The target was the FAD assembly factor SdhE from Candidatus Pelagibacteraceae.

Target sequence: MNNTDFIKKLIFRSSHRGTKEMDLVLGGYFKKNYNTLSDKELVEFEKLLDFSDKILTDYFVMNKTNANVNGFEIVKKIKNYLEGQ

Starting nanobody, numbered sequentially along the chain: QVQLVESGGGSVQAGGSLRLSCAASGNTSSIKAMGWFRQAPGKEREGVAALRRSDGSTYYADSVKGRFTVSLDNAKNTVYLQMNSLKPEDTALYYCAARLISLRSDILLPGLYAYWGQGTQVTVSA

Backbone model:
Amino acid sequence: MNNTDFIKKLIFRSSHRGTKEMDLVLGGYFKKNYNTLSDKELVEFEKLLDFSDKILTDYFVMNKTNANVNGFEIVKKIKNYLEGQ
Amino acid sequence: QVQLVESGGGSVQAGGSLRLSCAASGNTSSIKAMGWFRQAPGKEREGVAALRRSDGSTYYADSVKGRFTVSLDNAKNTVYLQMNSLKPEDTALYYCAARLISLRSDILLPGLYAYWGQGTQVTVSA
């Protein structure tokens, strides 16, 4: 899969989560920022999308701790996006 | 942890006014926006009004524009909802809520709010 196809896949997955909240948080972040991400960070974002909407909402919106989510470096960038709007 | 306590609900005749208060306590520095939501019997909870702390901008549902005003007293960590020209369809349980993220869009989306008050009843009779 070339990089363009991989990015298109991630845009789709982050924007079709089944909740409007996670579409706005994850899809909103990725659509605006994918051009700034390294290949490693793109892979991390893909793995982050494997978490359920409940886990990600609790982490990003409800500010609940989660060691598995917190282990991804890209999480800091997403948090900055959510705090800096 | 943030705690929210509403007050000021009650009964009023159509055309009347009420002022709701919501005092925030705890880790209030984490709050990025505060909002008012309502739920009438048999209906989904809906956004009424919200205020962003960063720039003081306010947002209103179309059904309340021109009648309701949201404001914030930062020194008291208290958000207010002034409700004028009340109508029977404004009857609902009113909730205060606090949001920890700064997204500009969808500020009236309840699922983006982390903390909620107990609710205060507003009843508007014809």

All structures, and all verdicts on whether binding rose, fell or held, were computed rather than measured.

## Step 1: positions 103 and 114

With tyrosine in place of Leu103 and phenylalanine in place of Ala114, the nanobody's predicted affinity sank far below that of the starting design. In CDR3, Leu103 had nestled against the target's Leu24, Tyr81 and Leu82, and Ala114 against its Met62. The variant could not be placed reliably; either ring may have been too bulky.

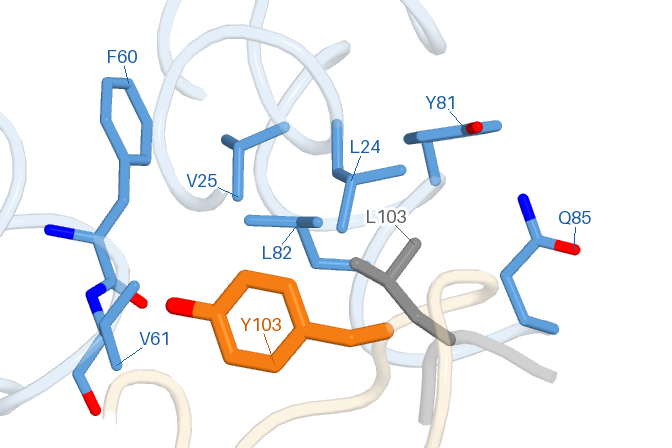
Tyrosine (orange) in place of Leu103 (gray), overlaid on the earlier pose near target Leu24, Tyr81 and Leu82 (blue). Here and below, any dashes link polar atoms that lie close in one sampled model; the discussion ignores those that don't recur across predictions.

## Step 2: position 103

When threonine went in place of Leu103, predicted affinity fell. Threonine still touched the target's Tyr81 and Leu82 but no longer reached its Leu24, and the binder's Ile101 lost target Val61. A short, partly polar side chain probably filled this hydrophobic patch less well.

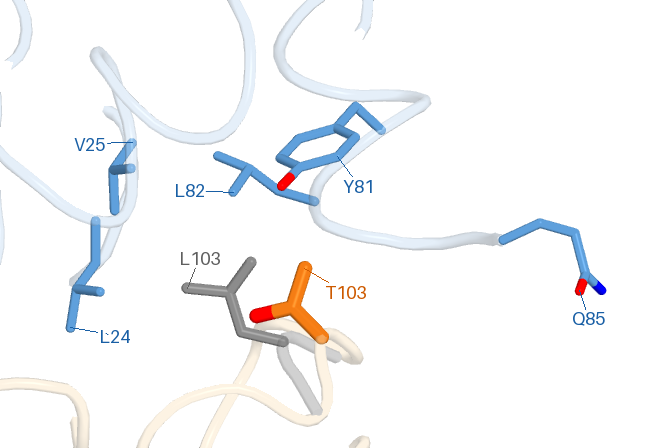
Threonine in place of Leu103, with target Leu24, Tyr81 and Leu82.

## Step 3: position 102

The predicted effect of glycine in place of Ser102 was beneficial, and this became the best design so far. Serine had touched the target's Glu83 and Gln85 and hydrogen-bonded to the Glu83 backbone. Glycine kept only the backbone-to-backbone hydrogen bond with target Leu82. Lost contacts do not explain a gain, but glycine's flexibility may have let CDR3 settle more comfortably.

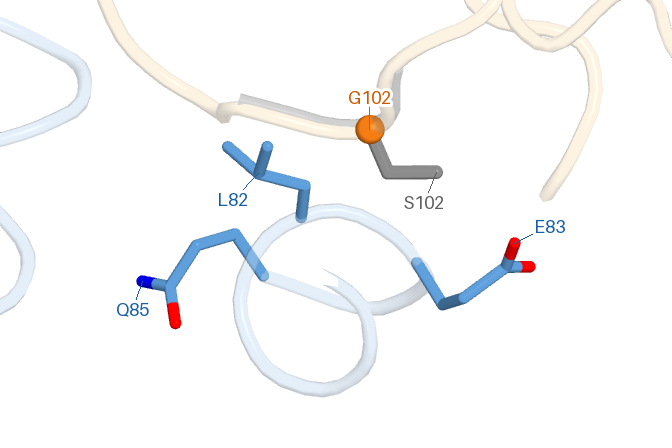
Glycine in place of Ser102, with target Leu82, Glu83 and Gln85.

## Step 4: positions 101, 109 and 114

Binding was evaluated for phenylalanine in place of Ile101, tyrosine in place of Leu109 and leucine in place of Ala114, which together were predicted to hurt it badly. The original residues had touched the target's Leu82, its Lys20 and Glu21, and its Met62, respectively. No dependable pose emerged. Every mutation added bulk, so crowding was plausible, though none could be singled out.

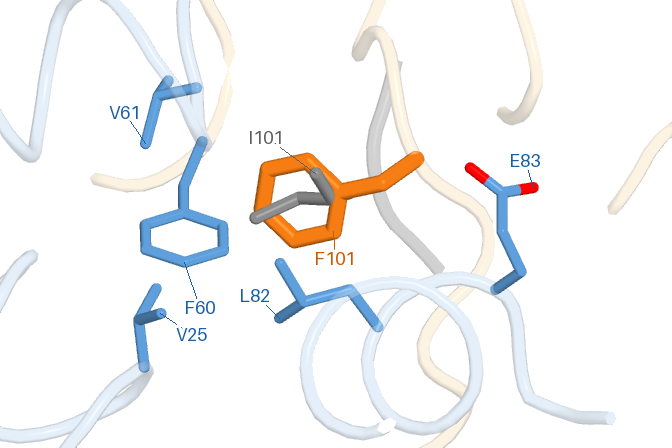
Phenylalanine in place of Ile101, with target Phe60, Val61 and Leu82.

## Step 5: positions 32, 109 and 113

With arginine in place of Lys32, tyrosine in place of Leu109 and valine in place of Tyr113, predicted affinity dropped below the best design so far. Arg32 in CDR1 preserved the salt bridge to target Glu83. Tyr109 stayed against target Lys20 and Glu21, adding a hydrogen bond to the latter, while position 113 remained at the interface's fringe. These contacts did not account for the decline.

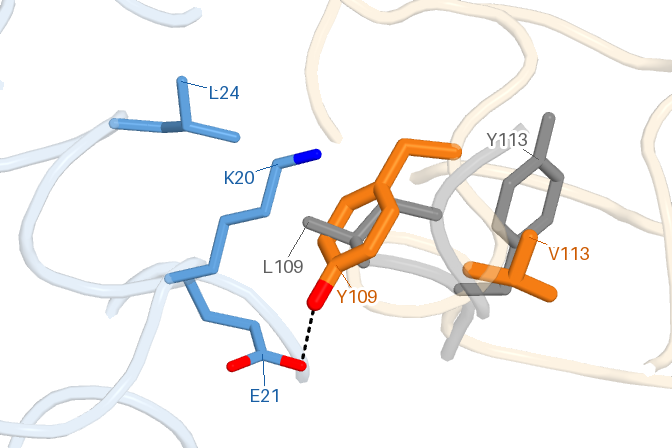
Tyrosine in place of Leu109 and valine in place of Tyr113, with target Lys20, Glu21 and Leu24.

## Step 6: positions 32, 109 and 113

Putting leucine in place of Lys32, isoleucine in place of Leu109 and proline in place of Tyr113 lowered predicted affinity sharply. The binder's position became uncertain. Leucine could not continue the salt bridge with target Glu83, and proline may have distorted CDR3, but their effects could not be separated from isoleucine's.

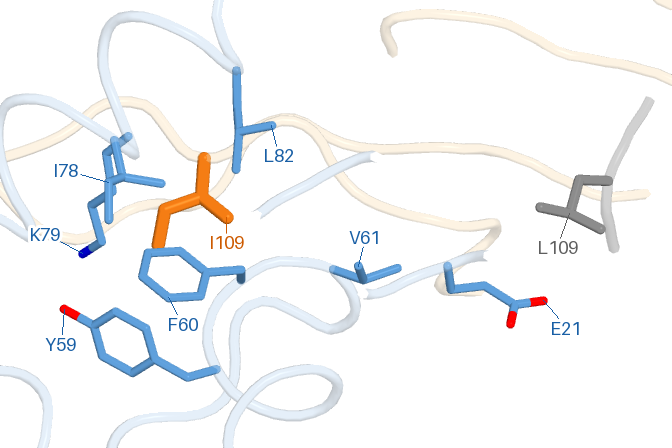
Isoleucine in place of Leu109, overlaid on the earlier pose, with target Glu21, Phe60 and Val61.

## Step 7: positions 54 and 109

The expected effect of arginine in place of Ser54 and tyrosine in place of Leu109 was favorable, making this the best design so far. Ser54 in CDR2 had made no lasting contact, whereas the longer arginine reached the target's tail, hydrogen-bonding to the Gly84 backbone and lying against Gln85. Tyr109 retained target Lys20 and Glu21, added Leu24 and hydrogen-bonded to Glu21, although the binder's Leu112 lost target Val61. Either mutation could have contributed.

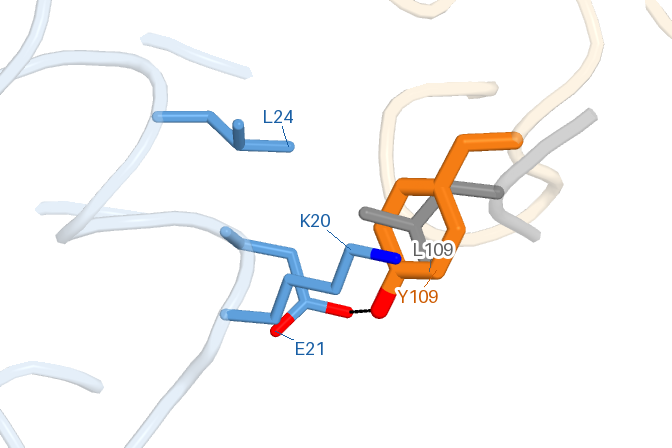
Tyrosine in place of Leu109, with target Lys20, Glu21 and Leu24.

## Step 8: positions 101, 106 and 112

Arginine in place of Ile101, serine in place of Asp106 and arginine in place of Leu112 were evaluated together and greatly harmed predicted binding. Ile101 had rested on the target's Val61 and Leu82, Asp106 on its Leu24, and Leu112 on its Glu21. No trustworthy complex was obtained, perhaps because charged arginines suited this largely hydrophobic surface poorly.

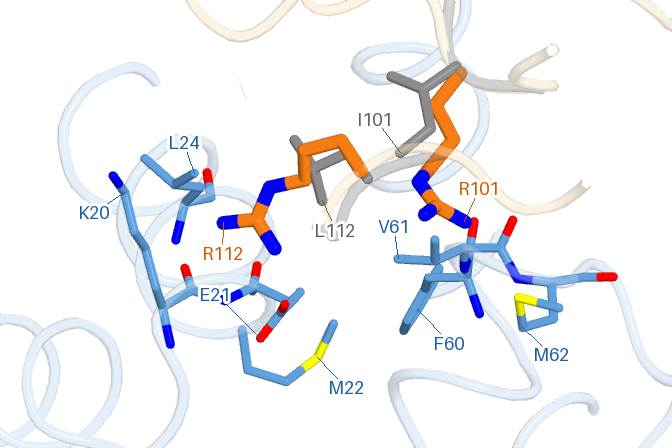
Arginine in place of both Ile101 and Leu112, overlaid on the earlier pose, with target Glu21, Leu24 and Val61.

## Step 9: position 107

The affinity of the variant with methionine in place of Ile107 was predicted to stay level with the best design so far. Neither side chain engaged the target consistently. Nearby, the binder's Asp106 regained a salt bridge with target Lys20 and its Leu112 regained Val61, while its Tyr109 lost Leu24. The mutation was not kept at this step.

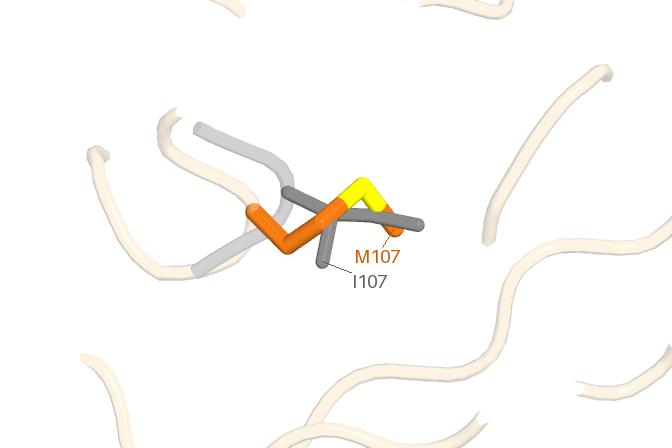
Methionine in place of Ile107, with no target residue near enough to draw.

## Step 10: positions 106, 107 and 109

When glutamate went in place of Asp106, methionine in place of Ile107 and leucine in place of Tyr109, predicted affinity rose, and all three were carried forward. Asp106 had touched only target Leu24; the longer glutamate also lay against target Lys20 and formed a salt bridge with it. Met107 made no lasting contact, and the restored Leu109 held target Lys20 and Glu21 without tyrosine's extra interactions. The binder's Leu103 and Leu112 recovered target Leu24 and Val61, respectively. Glutamate's reach was a plausible cause, but it was never tested alone.

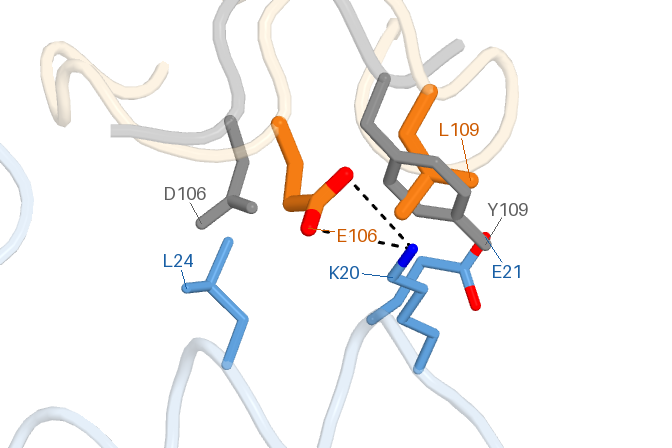
Leucine in place of Tyr109 and glutamate in place of Asp106, with target Lys20, Glu21 and Leu24.

## Step 11: position 100

No real effect on affinity was expected from threonine in place of Leu100. Leucine had leaned against target Asn63, and threonine hydrogen-bonded to it instead. Other contacts came and went, including loss of the salt bridge between binder Lys32 and target Glu83. Gains and losses apparently balanced, and leucine stayed.

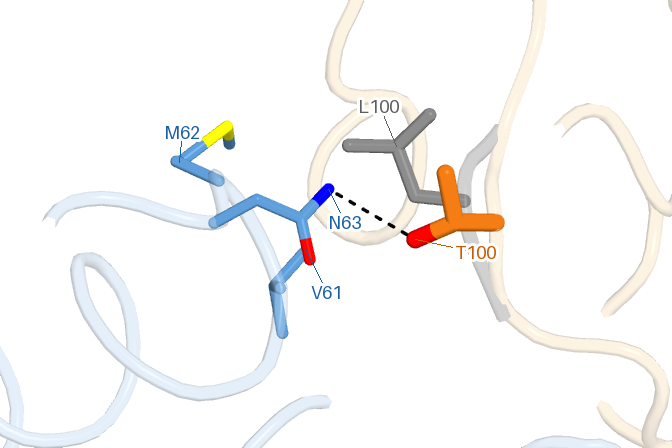
Threonine in place of Leu100, with target Val61, Met62 and Asn63.

## Step 12: position 111

Binding was evaluated for lysine in place of Gly111, which was predicted to weaken it. Glycine had only grazed the target's Glu21, Val61 and Met62. Lysine rested against Glu21 but formed no salt bridge, despite the opposite charges. The loop may have needed glycine's backbone freedom.

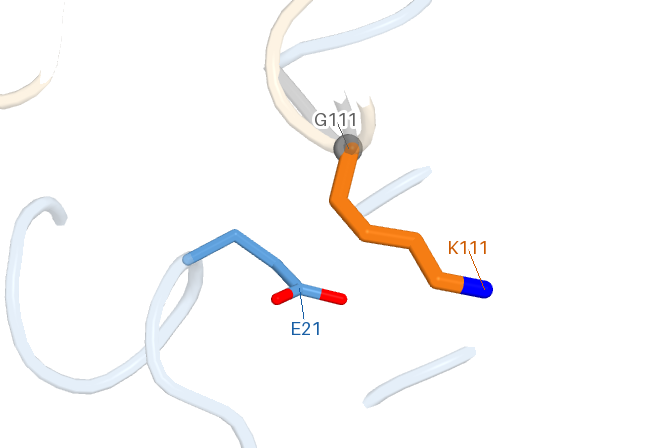
Lysine in place of Gly111, with target Glu21.

## Step 13: position 109

With alanine in place of Leu109, computed affinity fell below the best design so far. Leucine had lain against the target's Lys20 and Glu21, whereas alanine held neither. Charged side chains have nonpolar stems, and a methyl group was probably too short to cover them.

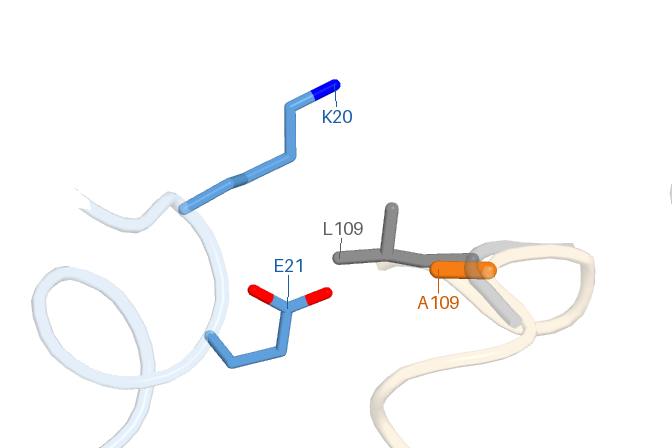
Alanine in place of Leu109, with target Lys20 and Glu21.

## Step 14: positions 52, 54 and 112

Putting serine in place of Arg52, leucine in place of Arg54 and glutamate in place of Leu112 cut predicted affinity steeply. The arginines had hydrogen-bonded to the backbone of target Gln85 and Gly84, and Leu112 had touched target Glu21 and Val61. No reliable pose remained. Losing the hold on the tail and placing an acid beside Glu21 could both have mattered.

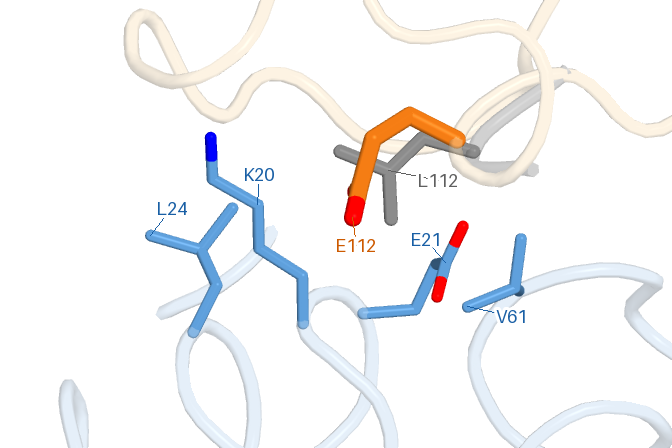
Glutamate in place of Leu112, overlaid on the earlier pose, with target Glu21 and Val61.

## Step 15: positions 102 and 114

The predicted effect of arginine in place of Gly102 and glycine in place of Ala114 was strongly detrimental. Arg102 kept the backbone bond to target Leu82 and restored serine's former contacts with Glu83 and Gln85, but the binder's Arg54 lost its hold on that same tail. Gly114 merely brushed target Met62, where alanine had sat firmly. The arginines may have competed, though the mutations were not separated.

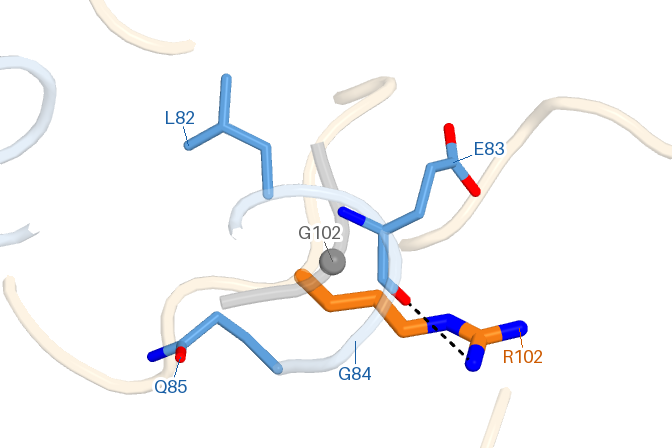
Arginine in place of Gly102, with target Leu82, Glu83, Gly84 and Gln85.

## Step 16: position 112

Evaluated alone, tryptophan in place of Leu112 severely hurt predicted binding. Leucine had touched the target's Glu21 and Val61, while tryptophan lay against its Leu24 instead. The binder's Leu103 lost Leu24, and its Arg54 lost the hydrogen bond to target Gly84. The large ring probably did not fit leucine's space and disturbed the wider interface.

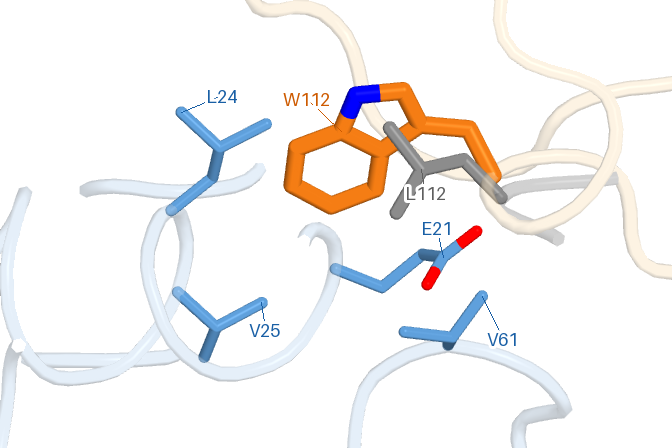
Tryptophan in place of Leu112, with target Glu21, Leu24 and Val61.

## Step 17: positions 52, 109 and 112

With tyrosine in place of Arg52, serine in place of Leu109 and alanine in place of Leu112, predicted affinity sank far below the best design so far. Tyr52 lacked arginine's hydrogen bond to target Gln85, Ser109 no longer held target Lys20 and Glu21, and Ala112 only skimmed target Lys20 and Leu24. The binder's Lys32 salt bridge also disappeared. Weakening several anchors together probably shifted the binder.

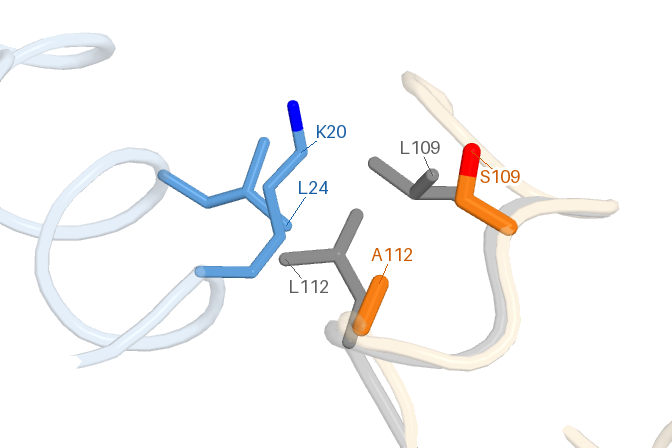
Alanine in place of Leu112 and serine in place of Leu109, with the old binder overlaid on the new pose beside target Lys20 and Leu24.

## Step 18: positions 100 and 101

When valine went in place of Leu100 and arginine in place of Ile101, predicted affinity fell drastically. The original residues had touched target Asn63 and Leu82, and the variant had no dependable pose. Since position 100 had tolerated threonine, which is shaped like valine, a charge beside hydrophobic Leu82 was the likelier cause.

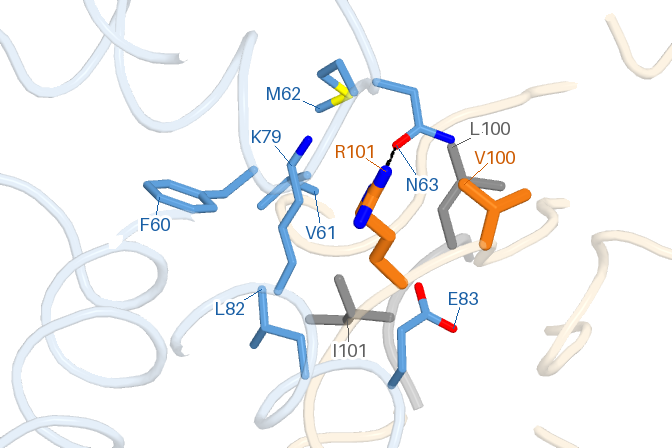
Arginine in place of Ile101 and valine in place of Leu100, with target Val61, Asn63 and Leu82.

## The final design and the target's preferences

The overall best came from step 10 and carried Arg54, Gly102, Glu106 and Met107. Its predicted binding was far better than the starting design's, and its interface was modelled with confidence.

Final sequence: QVQLVESGGGSVQAGGSLRLSCAASGNTSSIKAMGWFRQAPGKEREGVAALRRRDGSTYYADSVKGRFTVSLDNAKNTVYLQMNSLKPEDTALYYCAARLIGLRSEMLLPGLYAYWGQGTQVTVSA

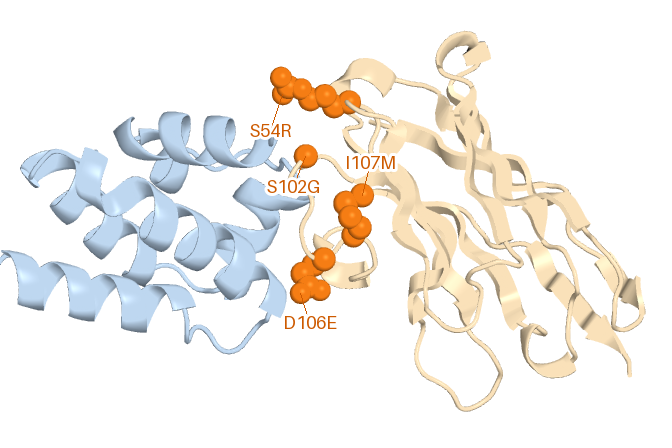
The final complex, with the target pale blue, the binder pale orange and the side chains changed from the start as orange spheres.

The predictions favored medium-sized aliphatic side chains in CDR3: Leu103 against the target's Leu24, Tyr81 and Leu82, Leu112 against its Glu21 and Val61, and Ile101 against its Leu82. Binder position 109 needed enough length to cover target Lys20 and Glu21, which leucine and tyrosine both supplied. Positions 100 and 107 were more forgiving.

Around this core, the favored design paired binder Glu106 with target Lys20 and binder Lys32 with target Glu83, while its Arg52, Arg54 and Arg104 hydrogen-bonded to the backbone of the target's tail. Small residues suited the rest, with glycine at binder positions 102 and 111 and alanine at 114 against target Met62.

The predictions argued against shortening the binder's Leu103 or Leu109, and against tryptophan at 112 or lysine at 111. Less certainly, because they came only in combinations, they disfavored rings at 101, 103 or 114, charges at 101 or 112, and removing the CDR2 arginines.